User: The target is a STAS/SEC14 domain-containing protein from the Parcubacteria group.

Target sequence: MEKEYVYGPVGTVLTDYDGEHLFLVYGRPGKDPKEVREQGLWLADTLDKIHQEHPKNKYKILVDLDKLMLLRLDDVSRGIYREIIKRPYLKKIAISGDALNYTKILPLLIISRFRRSKIRFFLHIADAYKWLKWKTSQ

Starting minibinder: SKKKLSAEELEEAKPEPGELTVESFKRDGAELATDPKQKKEFEDQLAYVEARADEDVDYEADPKFMKKFNKLLDVFKEILLEARAQ

Predicted complex (target, then binder):
Amino acid sequence: MEKEYVYGPVGTVLTDYDGEHLFLVYGRPGKDPKEVREQGLWLADTLDKIHQEHPKNKYKILVDLDKLMLLRLDDVSRGIYREIIKRPYLKKIAISGDALNYTKILPLLIISRFRRSKIRFFLHIADAYKWLKWKTSQ
Amino acid sequence: SKKKLSAEELEEAKPEPGELTVESFKRDGAELATDPKQKKEFEDQLAYVEARADEDVDYEADPKFMKKFNKLLDVFKEILLEARAQ
Repeated sequence: MEKEYVYGPVGTVLTDYDGEHLFLVYGRPGKDPKEVREQGLWLADTLDKIHQEHPKNKYKILVDLDKLMLLRLDDVSRGIYREIIKRPYLKKIAISGDALNYTKILPLLIISRFRRSKIRFFLHIADAYKWLKWKTSQ
Repeated sequence: SKKKLSAEELEEAKPEPGELTVESFKRDGAELATDPKQKKEFEDQLAYVEARADEDVDYEADPKFMKKFNKLLDVFKEILLEARAQ
């Protein structure tokens, strides 16, 4: 059964479709570093809550960065996301968006270059779905 | 020196259709560069960044590294701008 989790301040939505596939769609960019940190903490807490409700599930997460203008994080927020990526219950992380380009993703692309079994970046969301082996009705 | 590839690392060596990687970034940037001096600068800056970047180190707290990283971004943006003007 599909369940949505919303970070209200900016309209970011995490959807748990079937206990295996998560879809994260970022809303507007945070107004300041504090709001960006709070969103990162919200995501970490929400993912951990999902894991606690179904401790044996391993998740594949698709991240849509289409609306996110900047990938600049301060050191606190980078730490939050670094720890999220390490969550053992996240099996695969696919990052995509129609506006995705190298200048937007380069920091993440470089620092994750040796973890491509877990995290990969795609220009087209259709290719991300294929890598995740995520069958969609559409 | 070379390290022995794990099964995970061997899977990482094979790109997926439509995947963006550091290797695709290098290739695309080098192919788009219209000026040999600009191409060399791009390749040199990327090599510097690759050699020093480590997932377990907050390299963004290192000002010398960040200067090189920002230079790499600037060079690539200039390459894109000039390519679009063609």

All structures here are computed rather than measured, as is every verdict on whether a mutation helps, harms or preserves binding.

What do the binder mutations L20D and S24L do in round 1?

Reply: Predicted binding is much weaker, and no reliable complex emerges. L20, in a loop, nestles among target L100, Y102, I105 and F121 to L123, while S24 in helix 2 hydrogen-bonds to Y102. Aspartate plausibly suits that greasy patch poorly, and leucine has no hydroxyl. The starting design remains the parent, the best so far, on which each round builds.

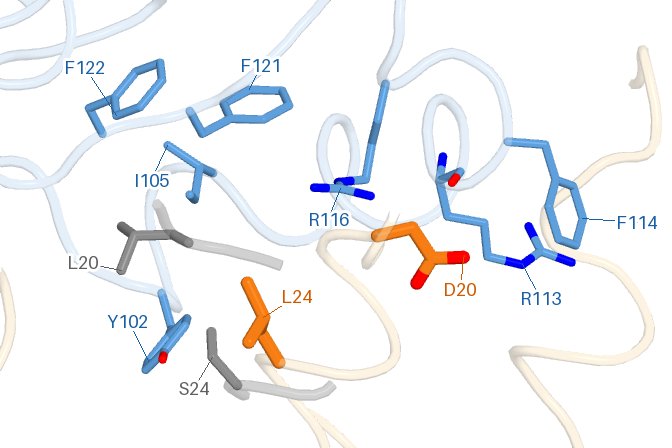
L20D and S24L overlaid on the parent's pose near target Y102 and F121, with old side chains gray, new ones orange and target residues blue. Here and below, any dashes link polar atoms that lie close in one sampled model; a bond that most other predictions lack is treated as absent in the text.

User: Round 2 tries E55N and L72K. What happens?

Reply: The pair is predicted to be very damaging, leaving no trustworthy pose. Neutral asparagine cannot keep loop residue E55's salt bridge to target R115, and lysine puts a charge where L72 in helix 4 meets target L106. Either could be responsible.

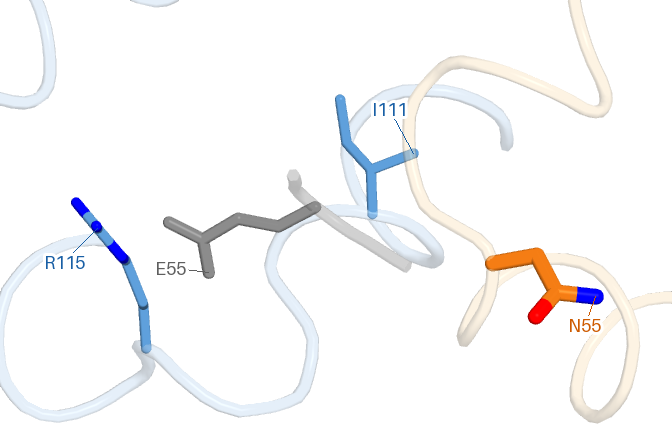
E55N overlaid on the parent's pose, with target I111 and R115.

User: And K64D with F76Y, both in helix 4?

Reply: This variant is far less likely to bind, by the model. Position 64 has no stable contact before or after. F76 rests against target Y102 and T103, whereas tyrosine keeps only T103, and binder L20 loses several hydrophobic partners. New salt bridges from helix 1 apparently do not compensate.

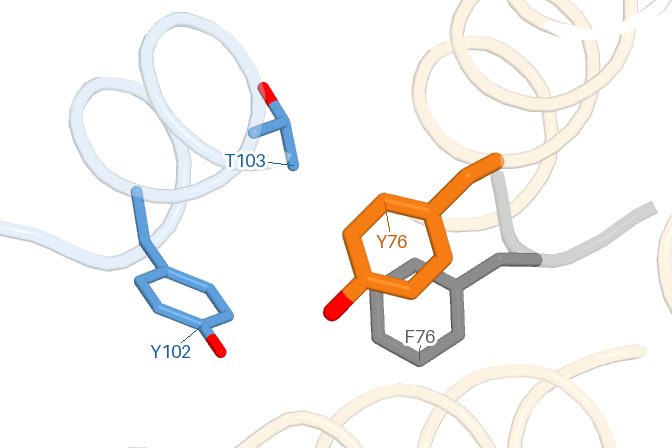
F76Y beside target Y102 and T103.

User: How do A13F and F69R fare in round 4?

Reply: They are computed to be unfavorable. Position 13 in helix 1 gains a backbone hydrogen bond to target R116. But F69 in helix 4 covers target L106, P107 and I110, and arginine only grazes P107, probably a poor trade on so nonpolar a surface.

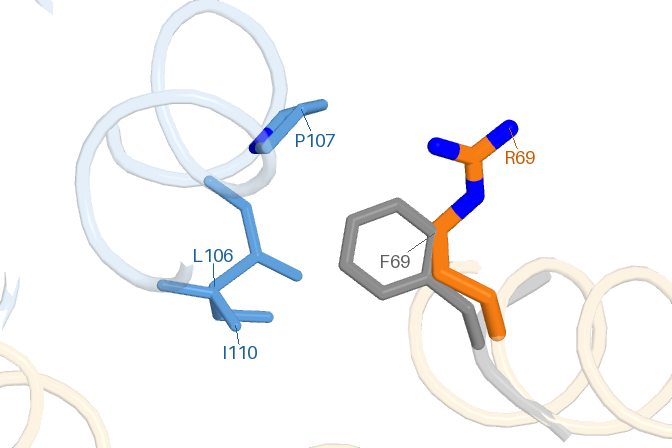
F69R with target L106, P107 and I110.

User: Round 5 combines D28S, A53G, E55Q and F76I.

Reply: Predicted binding drops sharply, with no dependable pose. In the parent, D28 in helix 2 and F76 both contact target Y102, A53's backbone in helix 3 bonds to R113, and E55 pairs with R115. Their separate effects cannot be untangled.

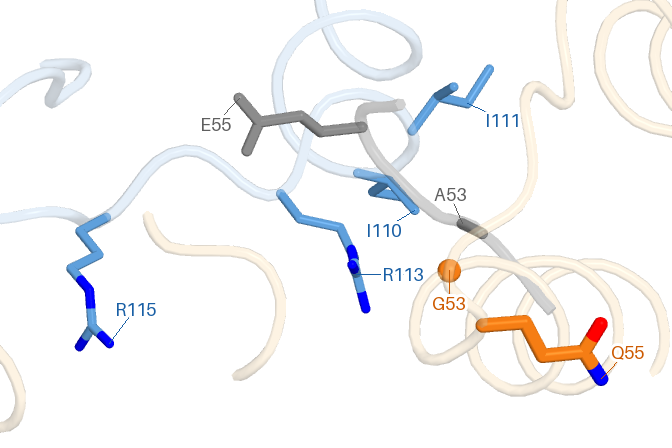
A53G and E55Q near target I110, R113 and R115.

User: What about E12Q, P15M, E50D and L73H?

Reply: The set is predicted to be highly damaging, and its placement is uncertain. E12 in helix 1 hydrogen-bonds to target R116 and S117, loop residue P15 brushes R116, and E50's backbone in helix 3 bonds to R113. L73 in helix 4 leans on L106, where polar histidine may fit badly.

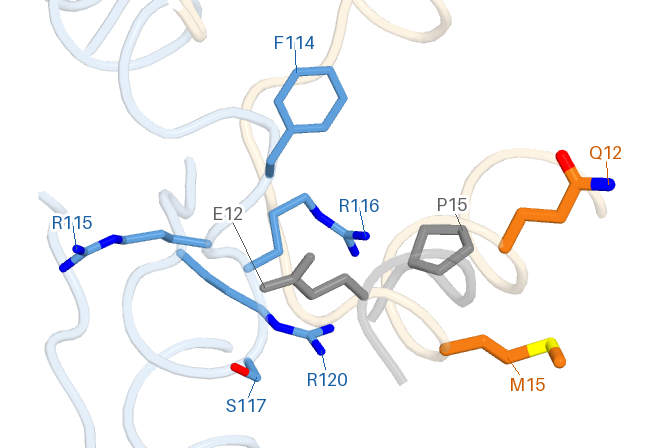
E12Q and P15M overlaid on the parent's pose, with target R116, S117 and R120.

User: Round 7 is E19V with F76L.

Reply: Binding is far less likely, by the model, which finds no convincing complex. Loop residue E19 forms salt bridges with target R116 and R120, which valine cannot do. That is a plausible cause, though leucine also replaces the ring against Y102 and T103.

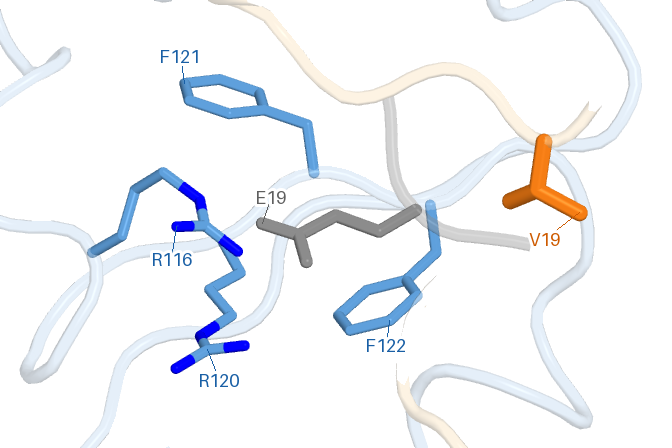
E19V overlaid on the parent's pose, with target R116, R120 and F122.

User: What follows from S24A and V49Y?

Reply: Predicted binding is much weaker. Position 49 in helix 3 contacts target I110 as either residue. Alanine 24 gives up the hydrogen bonds to target Y102, and binder D28 loses its hold there too, suggesting that this parent relies on polar contacts to that tyrosine.

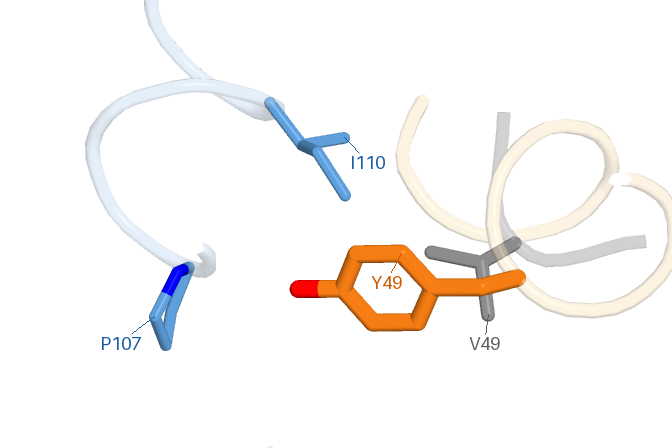
V49Y beside target P107 and I110.

User: Round 9 brings E11Q, E12V, S24L and F69N.

Reply: Together they are computed to be strongly unfavorable. In helix 1, position 11 loses its backbone bond to target R120, and valine 12 still packs but no longer bonds to S117. Leucine 24 lets go of Y102, and asparagine 69 keeps only P107, again uncovering the hydrophobic patch.

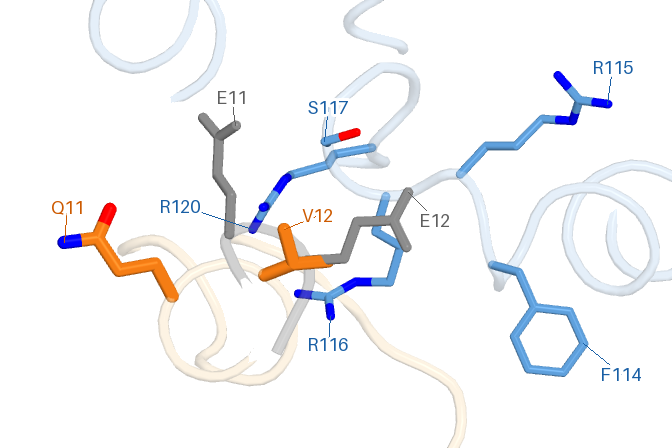
E12V and E11Q with target R116, S117 and R120.

User: And A53I, A61G, K68Q and F76Y?

Reply: Predicted binding is weaker, and the binder shifts. Isoleucine 53 trades a backbone bond to target R113 for packing on I110. Loop glycine 61 skims target D75, and position 68 in helix 4 still makes no lasting contact. Tyrosine 76 again misses Y102, though the shift makes blame hard to assign.

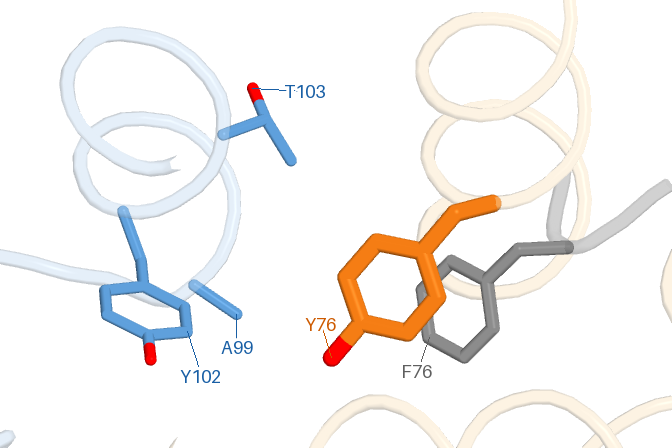
F76Y with target A99, Y102 and T103.

User: Round 11 pairs A13E with L20P.

Reply: They are predicted to be severely damaging, with no credible pose. A13 hardly reaches target R116, but L20's backbone hydrogen-bonds to that of F121, on a target strand. Proline lacks an amide hydrogen and may break that pairing.

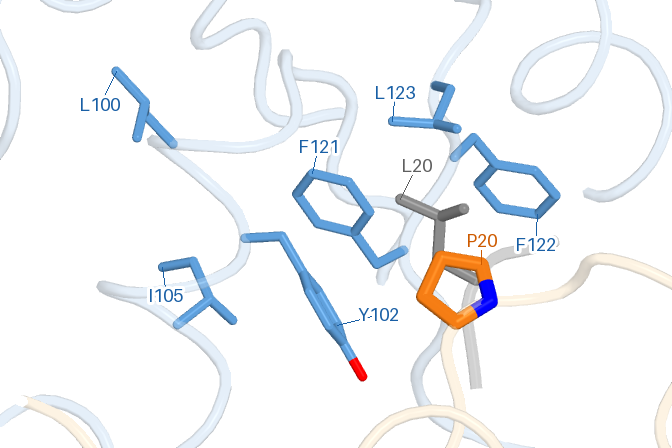
L20P among target Y102, F121, F122 and L123.

User: What do E11Y, E19Y, V22F and F69H do?

Reply: They make binding much less likely, by the model, and the complex is unresolved. Two acids near target R120 disappear, and histidine makes position 69 more polar. V22 in helix 2 sits against target L109, I110 and R113, where phenylalanine may be too bulky.

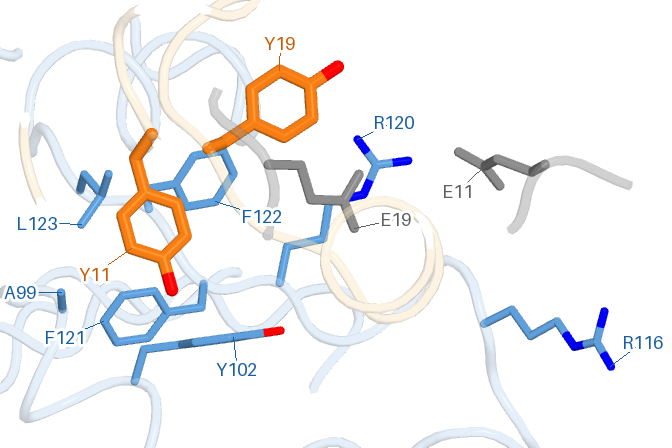
E19Y and E11Y near target R116, R120 and F122.

User: Round 13 tests A13Y, E19T, A53V and Y59F.

Reply: The combination is computed to be very unfavorable and gives no reliable pose. Positions 13 and 53 grow beside target R116 and R113, and loop residue Y59, against I111, loses its hydroxyl. Removing E19's charge is a recurring suspect, though never tested alone.

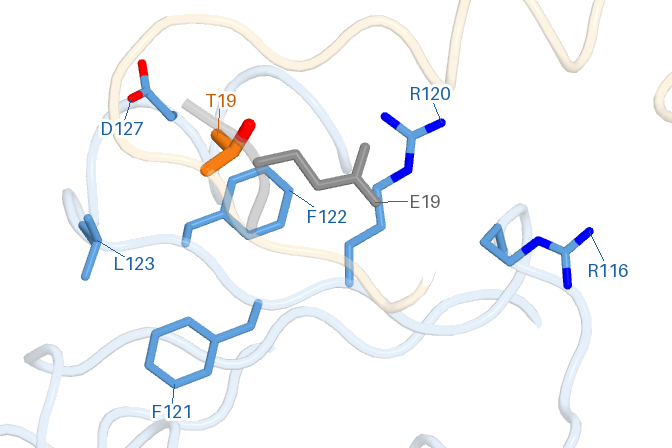
E19T with target R116, R120 and F122.

User: How about P15Q, L20R, D28Q and D58T?

Reply: Predicted binding falls steeply, without a clear placement. Loop residues P15 and D58 make little or no contact, while D28 bonds to target Y102. Arginine at 20 would bring positive charge to a hydrophobic patch near target R116 and R120, probably a mismatch.

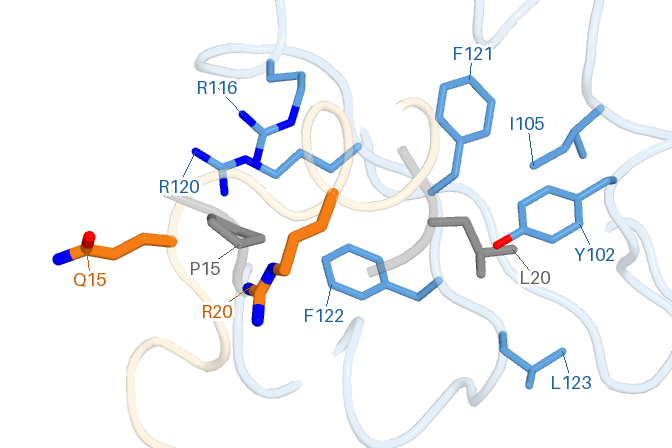
L20R and P15Q overlaid on the parent's pose, with target Y102, R116, R120 and F121.

User: Round 15 is Y59L with F76A.

Reply: This pair is predicted to be advantageous and becomes the parent. Both smaller side chains touch less: leucine only brushes target I111 and R113, and alanine T103. Meanwhile, binder F25 reaches T103, and the backbones of V22 and E55 bond to Y102 and R113, although L20 loses L100 and I105. Less bulk may let the binder settle differently, but the contacts do not fully explain the gain.

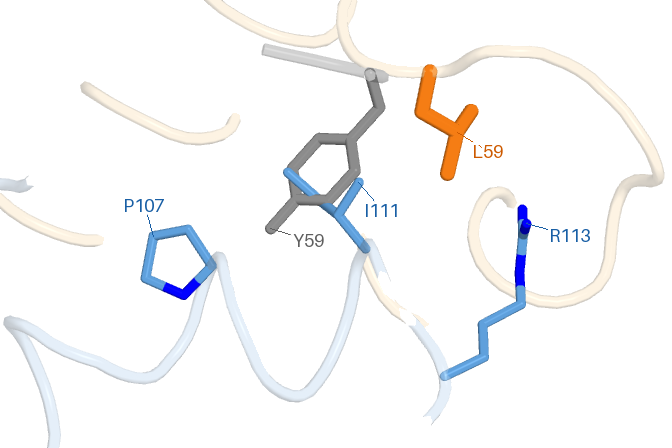
Y59L beside target P107, I111 and R113.

User: What about L20Y, D54Q, E60N and D74Q?

Reply: Predicted binding is stronger, so all four pass into the new parent. Tyrosine 20 keeps leucine's packing on target A99, Y102, F121 and L123, and its backbone pairing. Glutamine 54 in helix 3 gains a backbone bond to R113. Loop asparagine 60 swaps salt bridges with target R78 and R82 for hydrogen bonds to R78 and D75's backbone. Glutamine 74 in helix 4 gives up a salt bridge to target R72. No single mutation can be credited.

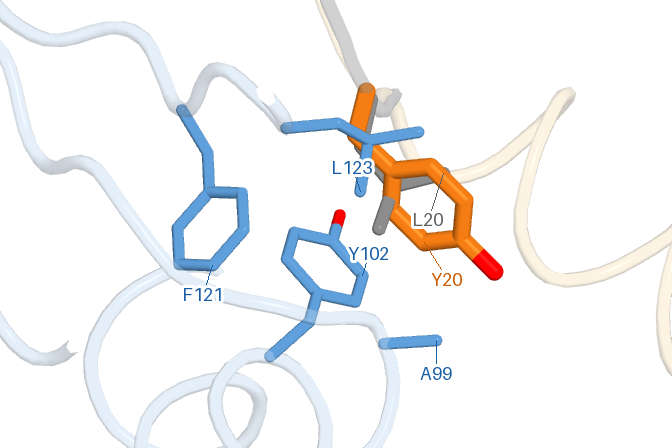
L20Y with target A99, Y102, F121 and L123.

User: Round 17 tries E8Q and P17Y.

Reply: The variant is far less likely to bind, by the model, and has no settled pose. E8 in helix 1 forms a salt bridge with target R115 that glutamine cannot retain. P17 scarcely contacts F122 and D127, but its rigidity may help shape the binder's loop.

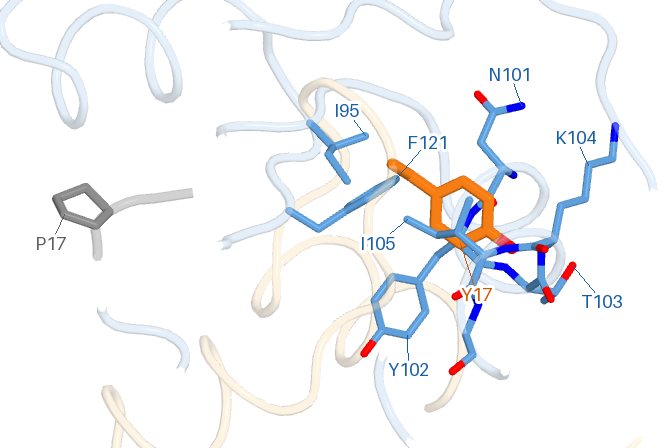
P17Y overlaid on the parent's pose, with target Y102, I105 and F121.

User: And A53M, E55G, N60D and L81I?

Reply: They are predicted to be tolerated, with about the same binding, so the parent stays. Methionine 53 keeps target I110 and adds R113, to which glycine 55's backbone also bonds. Aspartate 60 exchanges hydrogen bonds for salt bridges with target R78 and R82, and isoleucine 81 in helix 4 retains L100. Binder E12 loses some packing and G18 its backbone bond to L123, perhaps offsetting the gains.

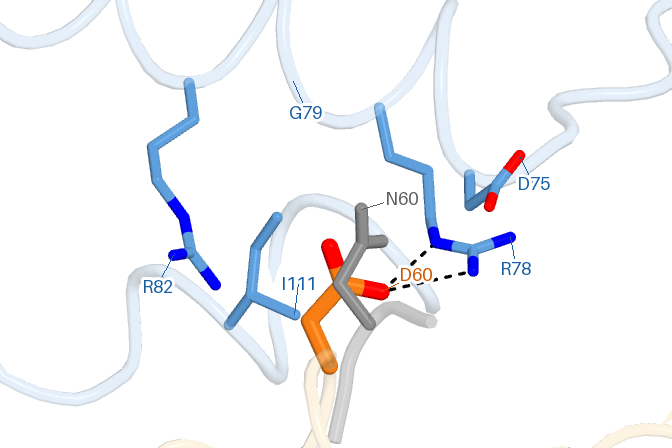
N60D with target D75, R78, R82 and I111.

User: Round 19 is E12Y with D58F.

Reply: These are computed to be strongly unfavorable, yielding no believable complex. E12 lies along target R115 to S117, and in this parent D58 forms a salt bridge with target R82. Replacing both acids with rings probably suits these basic surroundings poorly.

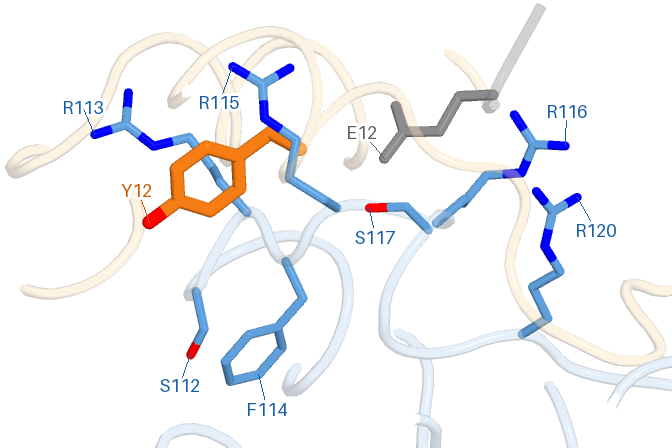
E12Y overlaid on the parent's pose, with target R115, R116 and S117.

User: Which design is best overall, and what does this target want?

Reply: The best is the round 16 design, carrying L20Y, D54Q, Y59L, E60N, D74Q and F76A. Its predicted binding is much stronger than the start's, and its interface is modelled with confidence.

Final sequence: SKKKLSAEELEEAKPEPGEYTVESFKRDGAELATDPKQKKEFEDQLAYVEARAQEDVDLNADPKFMKKFNKLLQVAKEILLEARAQ

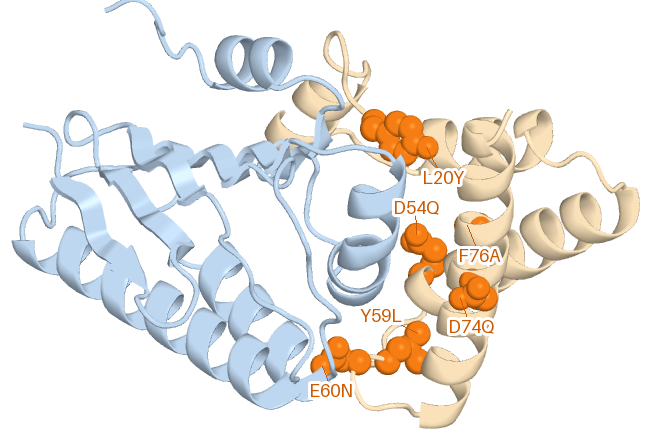
The whole final complex, with the target pale blue, the binder pale orange and side chains that differ from the start as orange spheres.

The predictions favor a hydrophobic center bordered by acidic and polar residues, though every mutation was tested alongside others. Binder position 20 suits leucine or tyrosine, packed against target Y102, F121 and L123 with its backbone paired to F121. Nonpolar V22, F25, V49, F69 and L73 cover the target helix from Y102 to I111, while L80 and L81 meet L100.

At the edges, they favor acids at binder 8, 12 and 19, facing target R115 to R120, and at 58, facing target R82. Position 60 accepts asparagine or aspartate beside target R78. Alanine at 76, paired with leucine at 59, fares better than the original rings.

They argue against charge or proline at 20, polar replacements for F69 or L73, and removing the acids at 8, 12 or 19. A salt bridge is not always essential, however: those at 55, 60 and 74 are absent from the design predicted to bind best.